The target is an HPr family phosphocarrier protein, a small protein of the kind bacteria use to relay phosphoryl groups. The site is a helical face and its neighboring loops, and the binder is a 69-residue minibinder. All structures here are modeled, so every effect on binding is a prediction rather than a measurement.

Target sequence: MISKKVTIKNPTGLHLRPAGLFCKMALEYESKITFRYRESEGNAKSVLSVLGACIKSGDTIEIVCEGKDESKALDAMVELVESGIGE

Starting binder sequence: QGPDDFSAEDIRFLLELALEHGANAFRIVLRMLAEENGDKRLVKDTALKVARENDNYRELKRIAEEIVQ

Structure prediction before any mutation:
Amino acid sequence: MISKKVTIKNPTGLHLRPAGLFCKMALEYESKITFRYRESEGNAKSVLSVLGACIKSGDTIEIVCEGKDESKALDAMVELVESGIGE
Amino acid sequence: QGPDDFSAEDIRFLLELALEHGANAFRIVLRMLAEENGDKRLVKDTALKVARENDNYRELKRIAEEIVQ
Repeated sequence: MISKKVTIKNPTGLHLRPAGLFCKMALEYESKITFRYRESEGNAKSVLSVLGACIKSGDTIEIVCEGKDESKALDAMVELVESGIGE
Repeated sequence: QGPDDFSAEDIRFLLELALEHGANAFRIVLRMLAEENGDKRLVKDTALKVARENDNYRELKRIAEEIVQ
């Protein structure tokens, strides 16, 4: 299990398009991928969980990966967020 | 339609991801798309195309017609 905190910097946060891209990246990996936001935890592989968290531009989340490919998964998810998630 | 509207590819992408979690997820994401996209017809047409590609076509078609006029 490994994790890293990242700040959402794209203008719309994790809403619709960015949420879909975030979810699709998570689905490329076998590891369990969750995100922690405030006092909540959500499944990164569920677009409803990502949308329901209402994570906005400027918010910080913790991405948590656990599994055989956890290091690759975490690196990919962090890189996606830091790239602005297609925005 | 504006420069920030969703493309048919984006709409399909989001709806197909939602369908992995069932018809309720499809409904919720479709409602969000219909409320936020300026081109409501594109949202509906794309939702209907996605519905035709699934075993649960009748239910998904009904949802699409209910959410997007």

At the start, the binder's first helix lies against target Leu16, Arg17, Gly20, Cys23, Lys24, Ser46 and Val47, and its second helix meets target His15, Leu16, Leu48 and Leu51. Each variant makes replacements in the working design, meaning the best binder so far.

## Variant 1: D10Y

What happens when D10Y puts an aromatic ring in place of an acid on the first helix?

Prediction: Binding is about unchanged, and the working design keeps Asp10. The aspartate forms a salt bridge with target Arg17. Tyrosine gives that up, but rests against target Arg17 and Gly20 and hydrogen-bonds to the backbone of target Arg17 and Leu21, apparently an even trade.

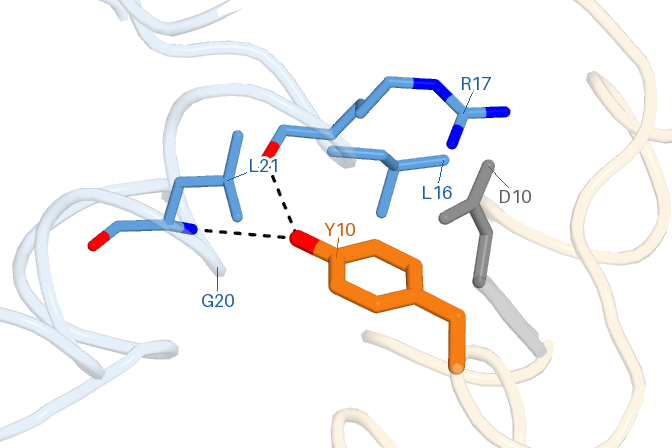
D10Y beside target Leu16, Arg17, Gly20 and Leu21, with the old side chain gray, the new one orange and target residues blue. In every panel, a dashed line is a polar contact in that particular model; some don't hold up in repeat predictions, and the text doesn't count them.

## Variant 2: D10N

How does a neutral amide, D10N, fare at the same position?

Prediction: The variant is expected to bind worse. The model cannot place it reliably, but asparagine plausibly loses the salt bridge to target Arg17 without offering a ring's broad surface in return.

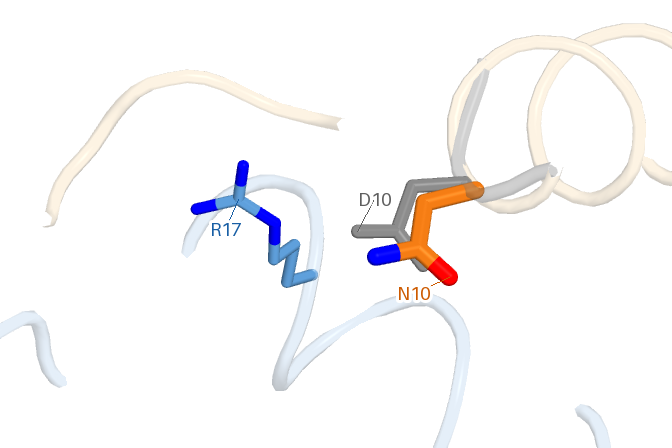
D10N laid onto the earlier design's pose, near target Arg17.

## Variant 3: D4W

What does D4W do in the binder's opening loop?

Prediction: The result is a predicted loss. Binder Asp4 has a backbone hydrogen bond with target Arg17. The tryptophan variant has no dependable bound structure, so the cause remains open.

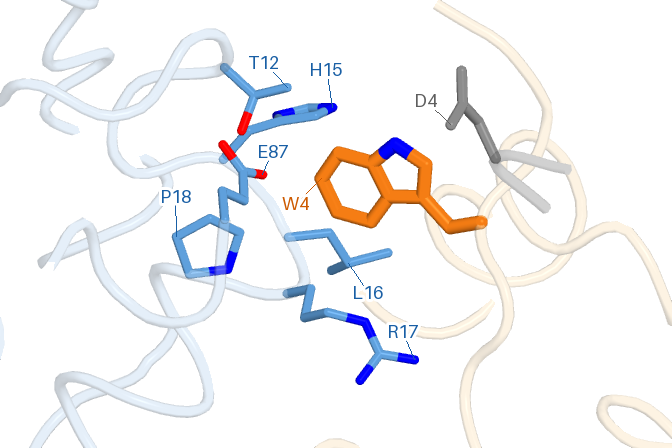
D4W with target His15, Leu16, Arg17 and Pro18.

## Variant 4: F13M

F13M trades a rigid ring on the first helix for a flexible chain. What follows?

Prediction: A large predicted gain makes this the working design. Binder Phe13 touches target Gly20 and Lys24, whereas methionine also reaches target Arg17 and Leu21. Glycine leaves a shallow opening on a helix, and methionine probably bends to fit its rim. Elsewhere, binder Leu17 picks up target Lys24, and binder Phe6 loses target Arg17.

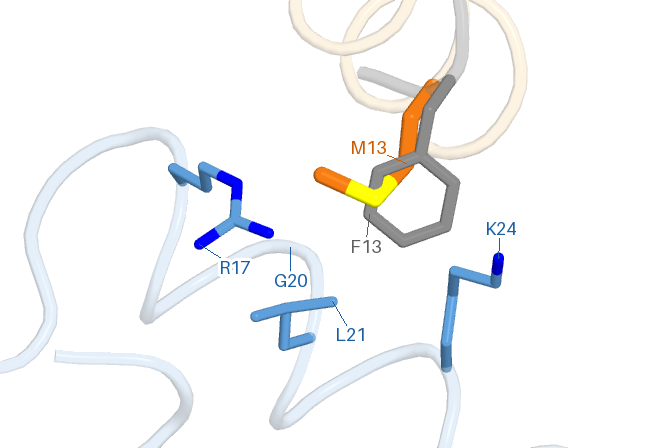
F13M among target Arg17, Gly20, Leu21 and Lys24.

## Variant 5: L33Q

How does the complex respond to L33Q on the second helix?

Prediction: The replacement is computed to be unfavorable. Binder Leu33 sits against target Leu16, which glutamine only grazes. A polar amide is likely a poorer partner for that hydrocarbon side chain.

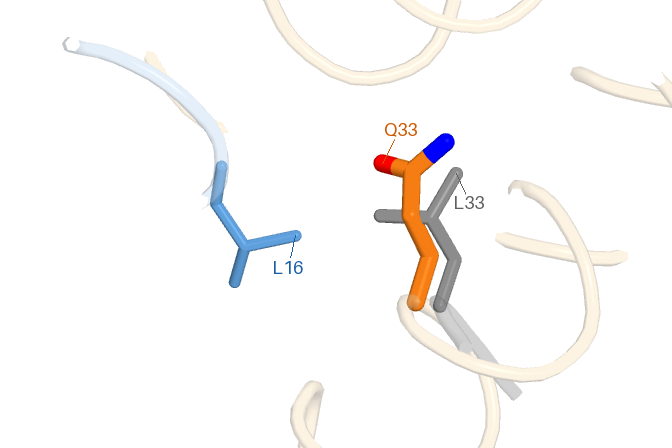
L33Q next to target Leu16.

## Variant 6: L14P/L17R

What comes of replacing two first-helix leucines with L14P/L17R?

Prediction: The variant is predicted to bind far worse. Binder Leu14 normally meets target Leu16, while binder Leu17 nestles among target Gly20, Cys23, Lys24 and Val47. The new arrangement is uncertain. Proline may disrupt the helix and arginine may bury a charge, but their effects cannot be separated here.

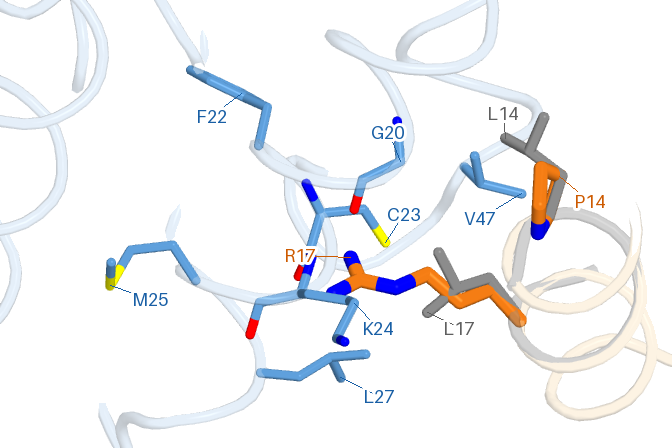
L14P/L17R laid onto the earlier design's pose, near target Gly20, Cys23, Lys24 and Val47.

## Variant 7: M32K

M32K adds a positive charge to the second helix. With what effect?

Prediction: It is expected to destabilize the complex. Binder Met32 lies against target Leu51, while lysine loses that contact and merely brushes target Leu16. Binder Leu17 also parts from target Lys24. The leucine-rich patch seems to prefer a nonpolar neighbor.

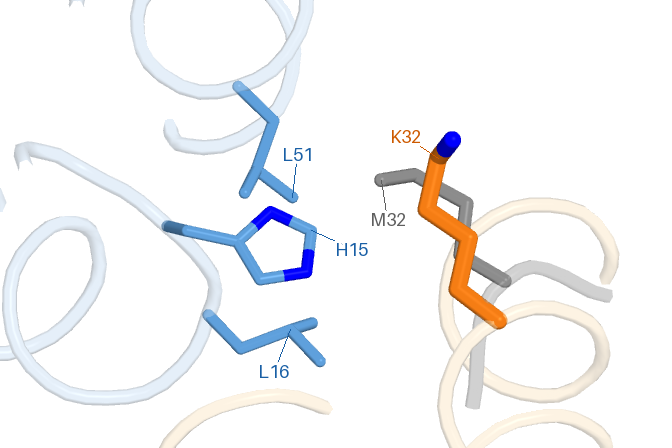
M32K with target His15, Leu16 and Leu51.

## Variant 8: L17M

Does it matter if L17M exchanges a branched nonpolar side chain for an unbranched one?

Prediction: Computed binding is sharply reduced. Methionine touches the same target residues as leucine: Gly20, Cys23, Lys24 and Val47. Binder Met13 loses target Lys24, and binder Phe6 regains target Arg17. These shifts hardly explain so large a loss, though leucine's shape may simply fit more closely.

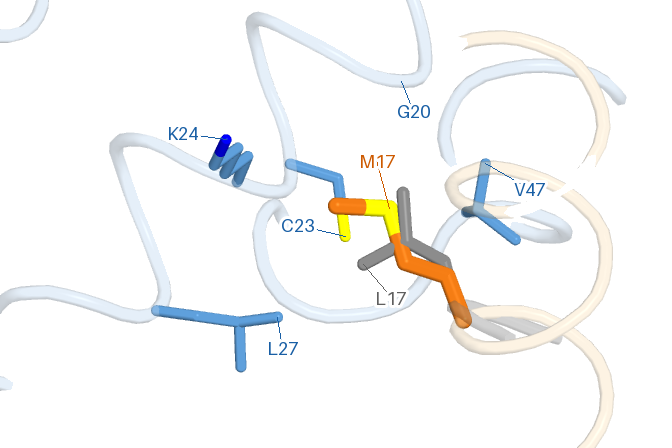
L17M amid target Gly20, Cys23, Lys24, Leu27 and Val47.

## Variant 9: F6V/L14G

What happens when F6V/L14G makes two residues smaller?

Prediction: There is a large predicted loss. Binder Phe6 and Leu14 both cover target Leu16, and the variant has no trustworthy placement. Shrinking them probably uncovers that leucine, and glycine may also loosen the helix, but neither replacement is tested alone.

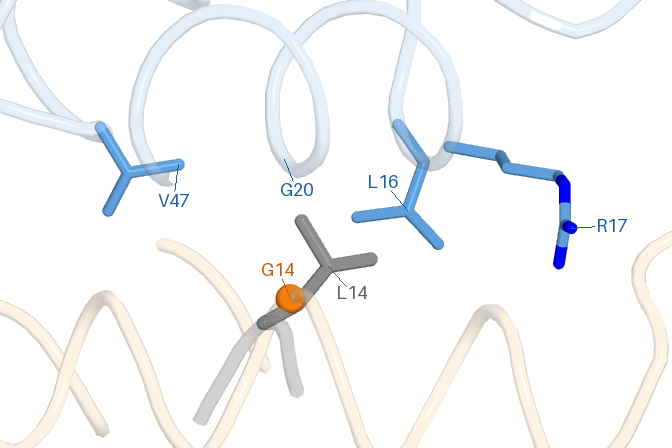
L14G with target Leu16, Arg17, Gly20 and Val47.

## Variant 10: L14Y

What if L14Y enlarges binder position 14?

Prediction: This is computed to be strongly unfavorable. Leucine contacts target Leu16, but the tyrosine's contacts cannot be assigned with confidence. Its long, polar-tipped ring may not fit the space that leucine fills.

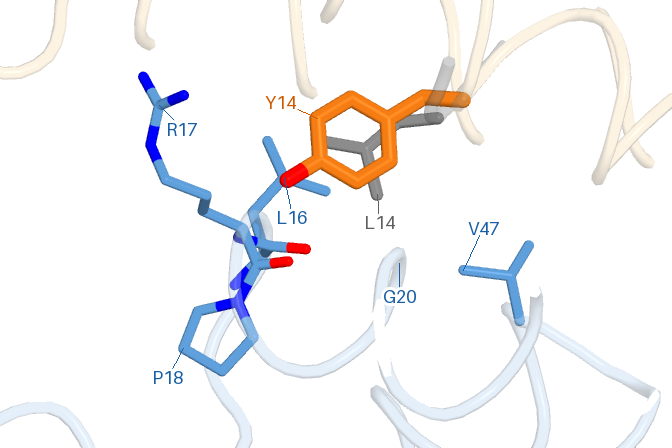
L14Y near target Leu16, Arg17, Pro18, Gly20 and Val47.

## Variant 11: L17F

How does an aromatic ring, L17F, compare with leucine?

Prediction: The variant is expected to bind much worse. Phenylalanine keeps leucine's contacts with target Gly20, Cys23, Lys24 and Val47 and adds target Leu27. Touching more residues need not mean fitting better, and a flat ring may be a poor shape for this hollow.

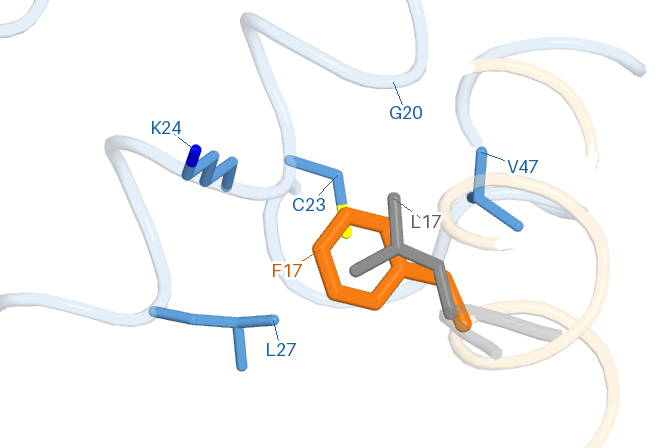
L17F among target Gly20, Cys23, Lys24, Leu27 and Val47.

## Variant 12: H21E

H21E places an acid late in the first helix. How does binding respond?

Prediction: Predicted binding is improved, and Glu21 joins the working design. Histidine simply leans on target Ser46. Glutamate keeps that contact, touches target Leu48, and hydrogen-bonds to target Ser46 and the backbone of target Val47 and Leu48. A hydroxyl and backbone NH groups suit a carboxylate well, which likely explains the gain.

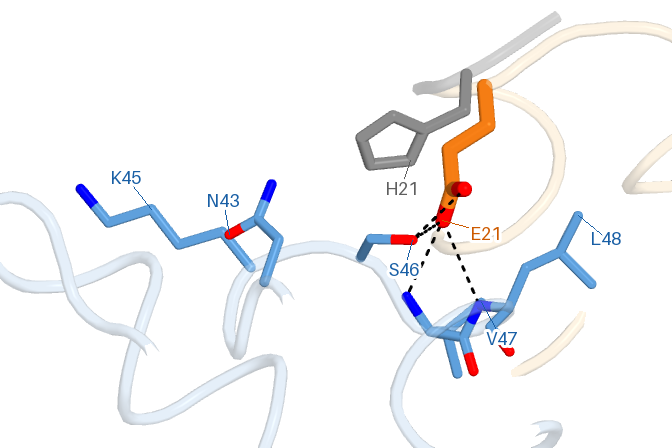
H21E beside target Ser46, Val47 and Leu48.

## Variant 13: D4Y

What does tyrosine do in the opening loop, as D4Y?

Prediction: Computed binding stays about level, so Asp4 remains. In the working design this aspartate has no lasting contact with the target. Tyrosine reaches target His15 and Leu16, but binder Leu33 loses target Leu16, and the two changes may cancel.

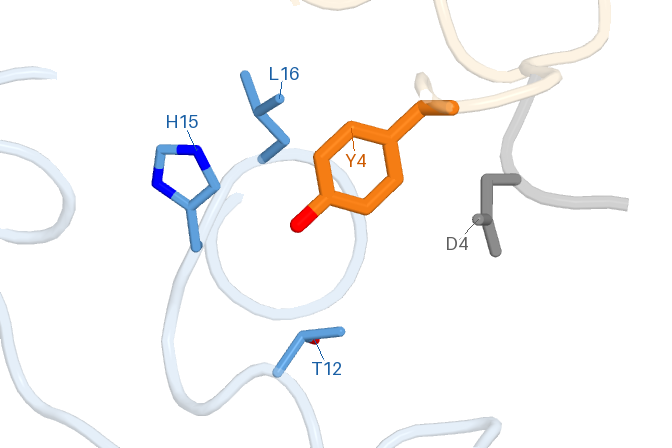
D4Y with target Thr12, His15 and Leu16.

## Variant 14: F6W/E21Y

What is the effect of introducing two large aromatics with F6W/E21Y?

Prediction: The pair is predicted to destabilize the complex greatly. Binder Trp6 touches target Leu16, as phenylalanine does. Binder Tyr21 lies against target Lys45 and Ser46 and hydrogen-bonds to target Asn43 and the Lys45 backbone, but glutamate's bonds to target Ser46, Val47 and Leu48 are gone. That loss is a plausible cause, although tryptophan may contribute.

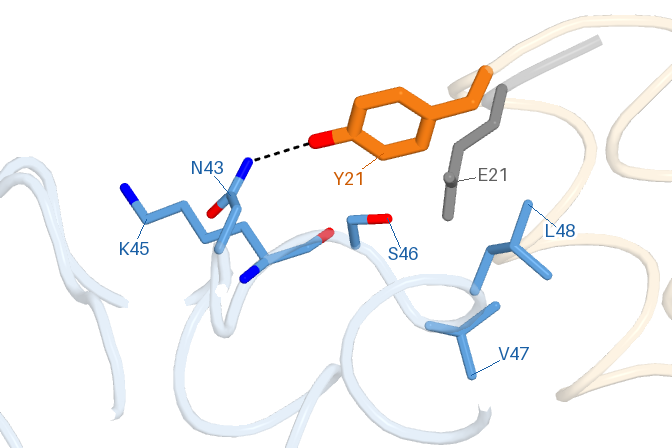
E21Y near target Asn43, Lys45, Ser46, Val47 and Leu48.

## Variant 15: M13F

With binder Glu21 in place, what happens when M13F restores the starting residue?

Prediction: Modeled binding is reduced. Phenylalanine touches target Gly20, Leu21 and Lys24 but lacks methionine's contact with target Arg17. Binder Glu21 also loses its hydrogen bond to the backbone of target Leu48, suggesting that the ring alters how the helix sits.

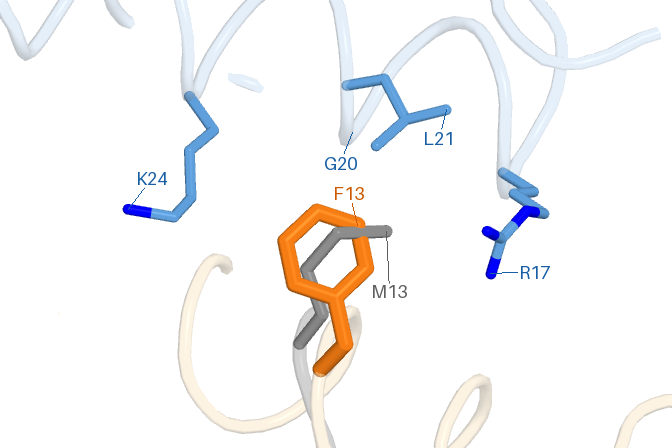
M13F among target Arg17, Gly20, Leu21 and Lys24.

## Variant 16: A18L

A18L adds nonpolar bulk to the first helix. What results?

Prediction: The predicted loss is large. Binder Ala18 only skims target Val47. Leucine makes fuller contact there, while binder Glu36 loses target Leu16. The extra bulk may wedge the binder out of position, though the contacts alone do not establish this.

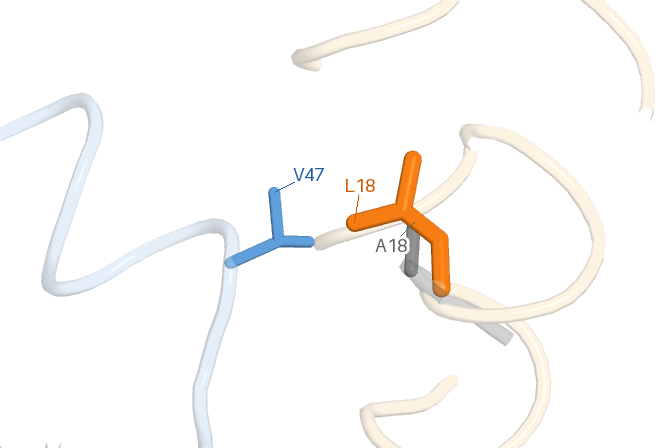
A18L next to target Val47.

## Variant 17: F6L/E20R

How does F6L/E20R, a smaller loop residue together with a charge reversal, fare?

Prediction: The variant is predicted to bind better and becomes the working design. Binder Leu6 keeps phenylalanine's contact with target Leu16, although binder Leu33 loses its own. Binder Glu20 has no persistent target partner, whereas arginine lies against target Leu27, probably using its long hydrocarbon stem. The gain belongs to the pair, since neither replacement is isolated.

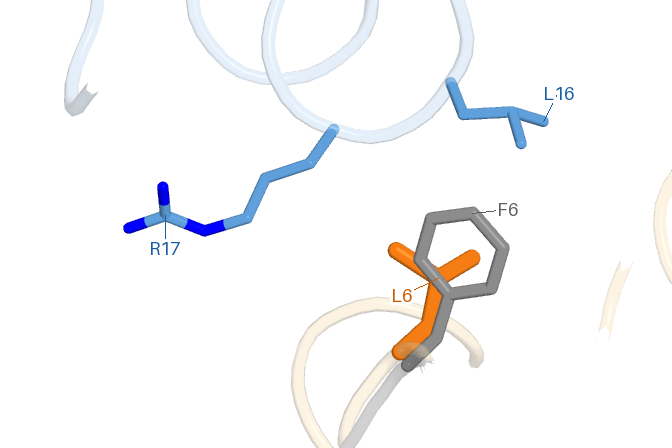
F6L beside target Leu16 and Arg17.

## Variant 18: E36D

Does shortening an acid on the second helix, E36D, make a difference?

Prediction: The replacement is computed to be roughly neutral, and Glu36 stays. Both acids hydrogen-bond to target His15 and touch target Leu16. Only glutamate also packs against that histidine, which seems to matter little.

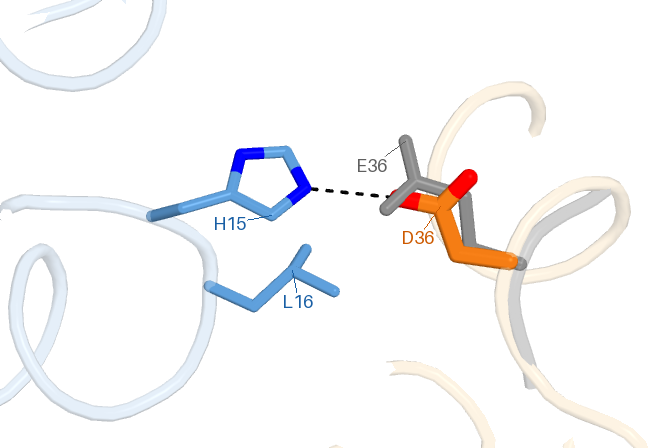
E36D with target His15 and Leu16.

## Variant 19: L17W

What happens when L17W installs the largest aromatic side chain?

Prediction: Predicted binding is greatly reduced. Binder Leu17 here meets target Gly20, Cys23 and Val47. Tryptophan keeps the first two but trades Val47 for target Lys24 and Leu27. Binder Arg20 loses target Leu27, while binder Leu6 gains target Arg17. As with methionine and phenylalanine, a mismatch of shape is the likely reason.

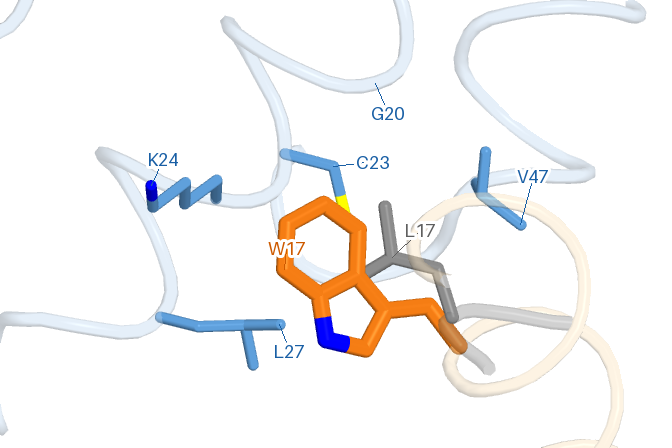
L17W amid target Gly20, Cys23, Lys24, Leu27 and Val47.

## What the predictions favor

The best design overall carries F6L/F13M/E20R/H21E. It is predicted to bind far better than the start, and its interface is modeled with confidence.

Final binder sequence: QGPDDLSAEDIRMLLELALREGANAFRIVLRMLAEENGDKRLVKDTALKVARENDNYRELKRIAEEIVQ

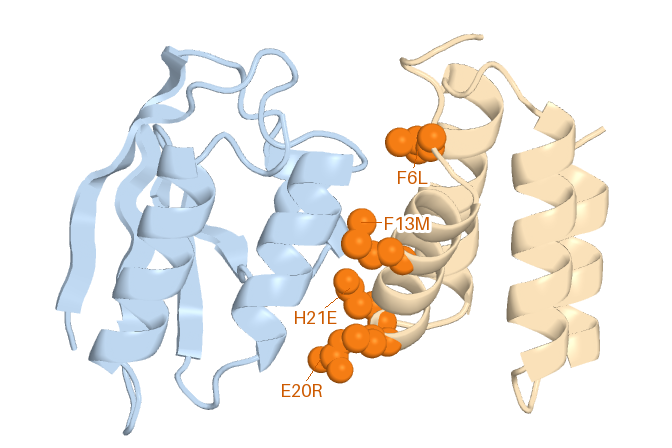
The whole final complex, with the target pale blue, the binder pale orange and the side chains that differ from the start as orange spheres.

The predictions favor a closely fitted nonpolar center on the binder's first helix. Flexible Met13 lies across target Gly20, Leu21 and Lys24, binder Leu14 meets target Leu16, and binder Leu17 fits against target Gly20, Cys23 and Val47. Binder position 18 does better as alanine than as leucine. On the second helix, Ile28 and Met32 cover target Leu48 and Leu51, respectively.

Around this center, acids suit the target's polar groups. Binder Glu21 hydrogen-bonds to target Ser46 and the adjoining backbone, and either acid at binder position 36 serves target His15. Binder Asp10 pairs with target Arg17, though tyrosine does about as well. Binder Leu6 and Arg20 are favored together, touching target Leu16 and Leu27, respectively.

The predictions argue against methionine or aromatic rings at binder position 17, tyrosine at 14, phenylalanine at 13, asparagine at 10, tryptophan at 4, lysine at 32 and glutamine at 33. They also disfavor the paired replacements that put proline or glycine at 14 or tyrosine at 21. On this target, matching shape and hydrogen-bond partners appears to count for more than adding bulk.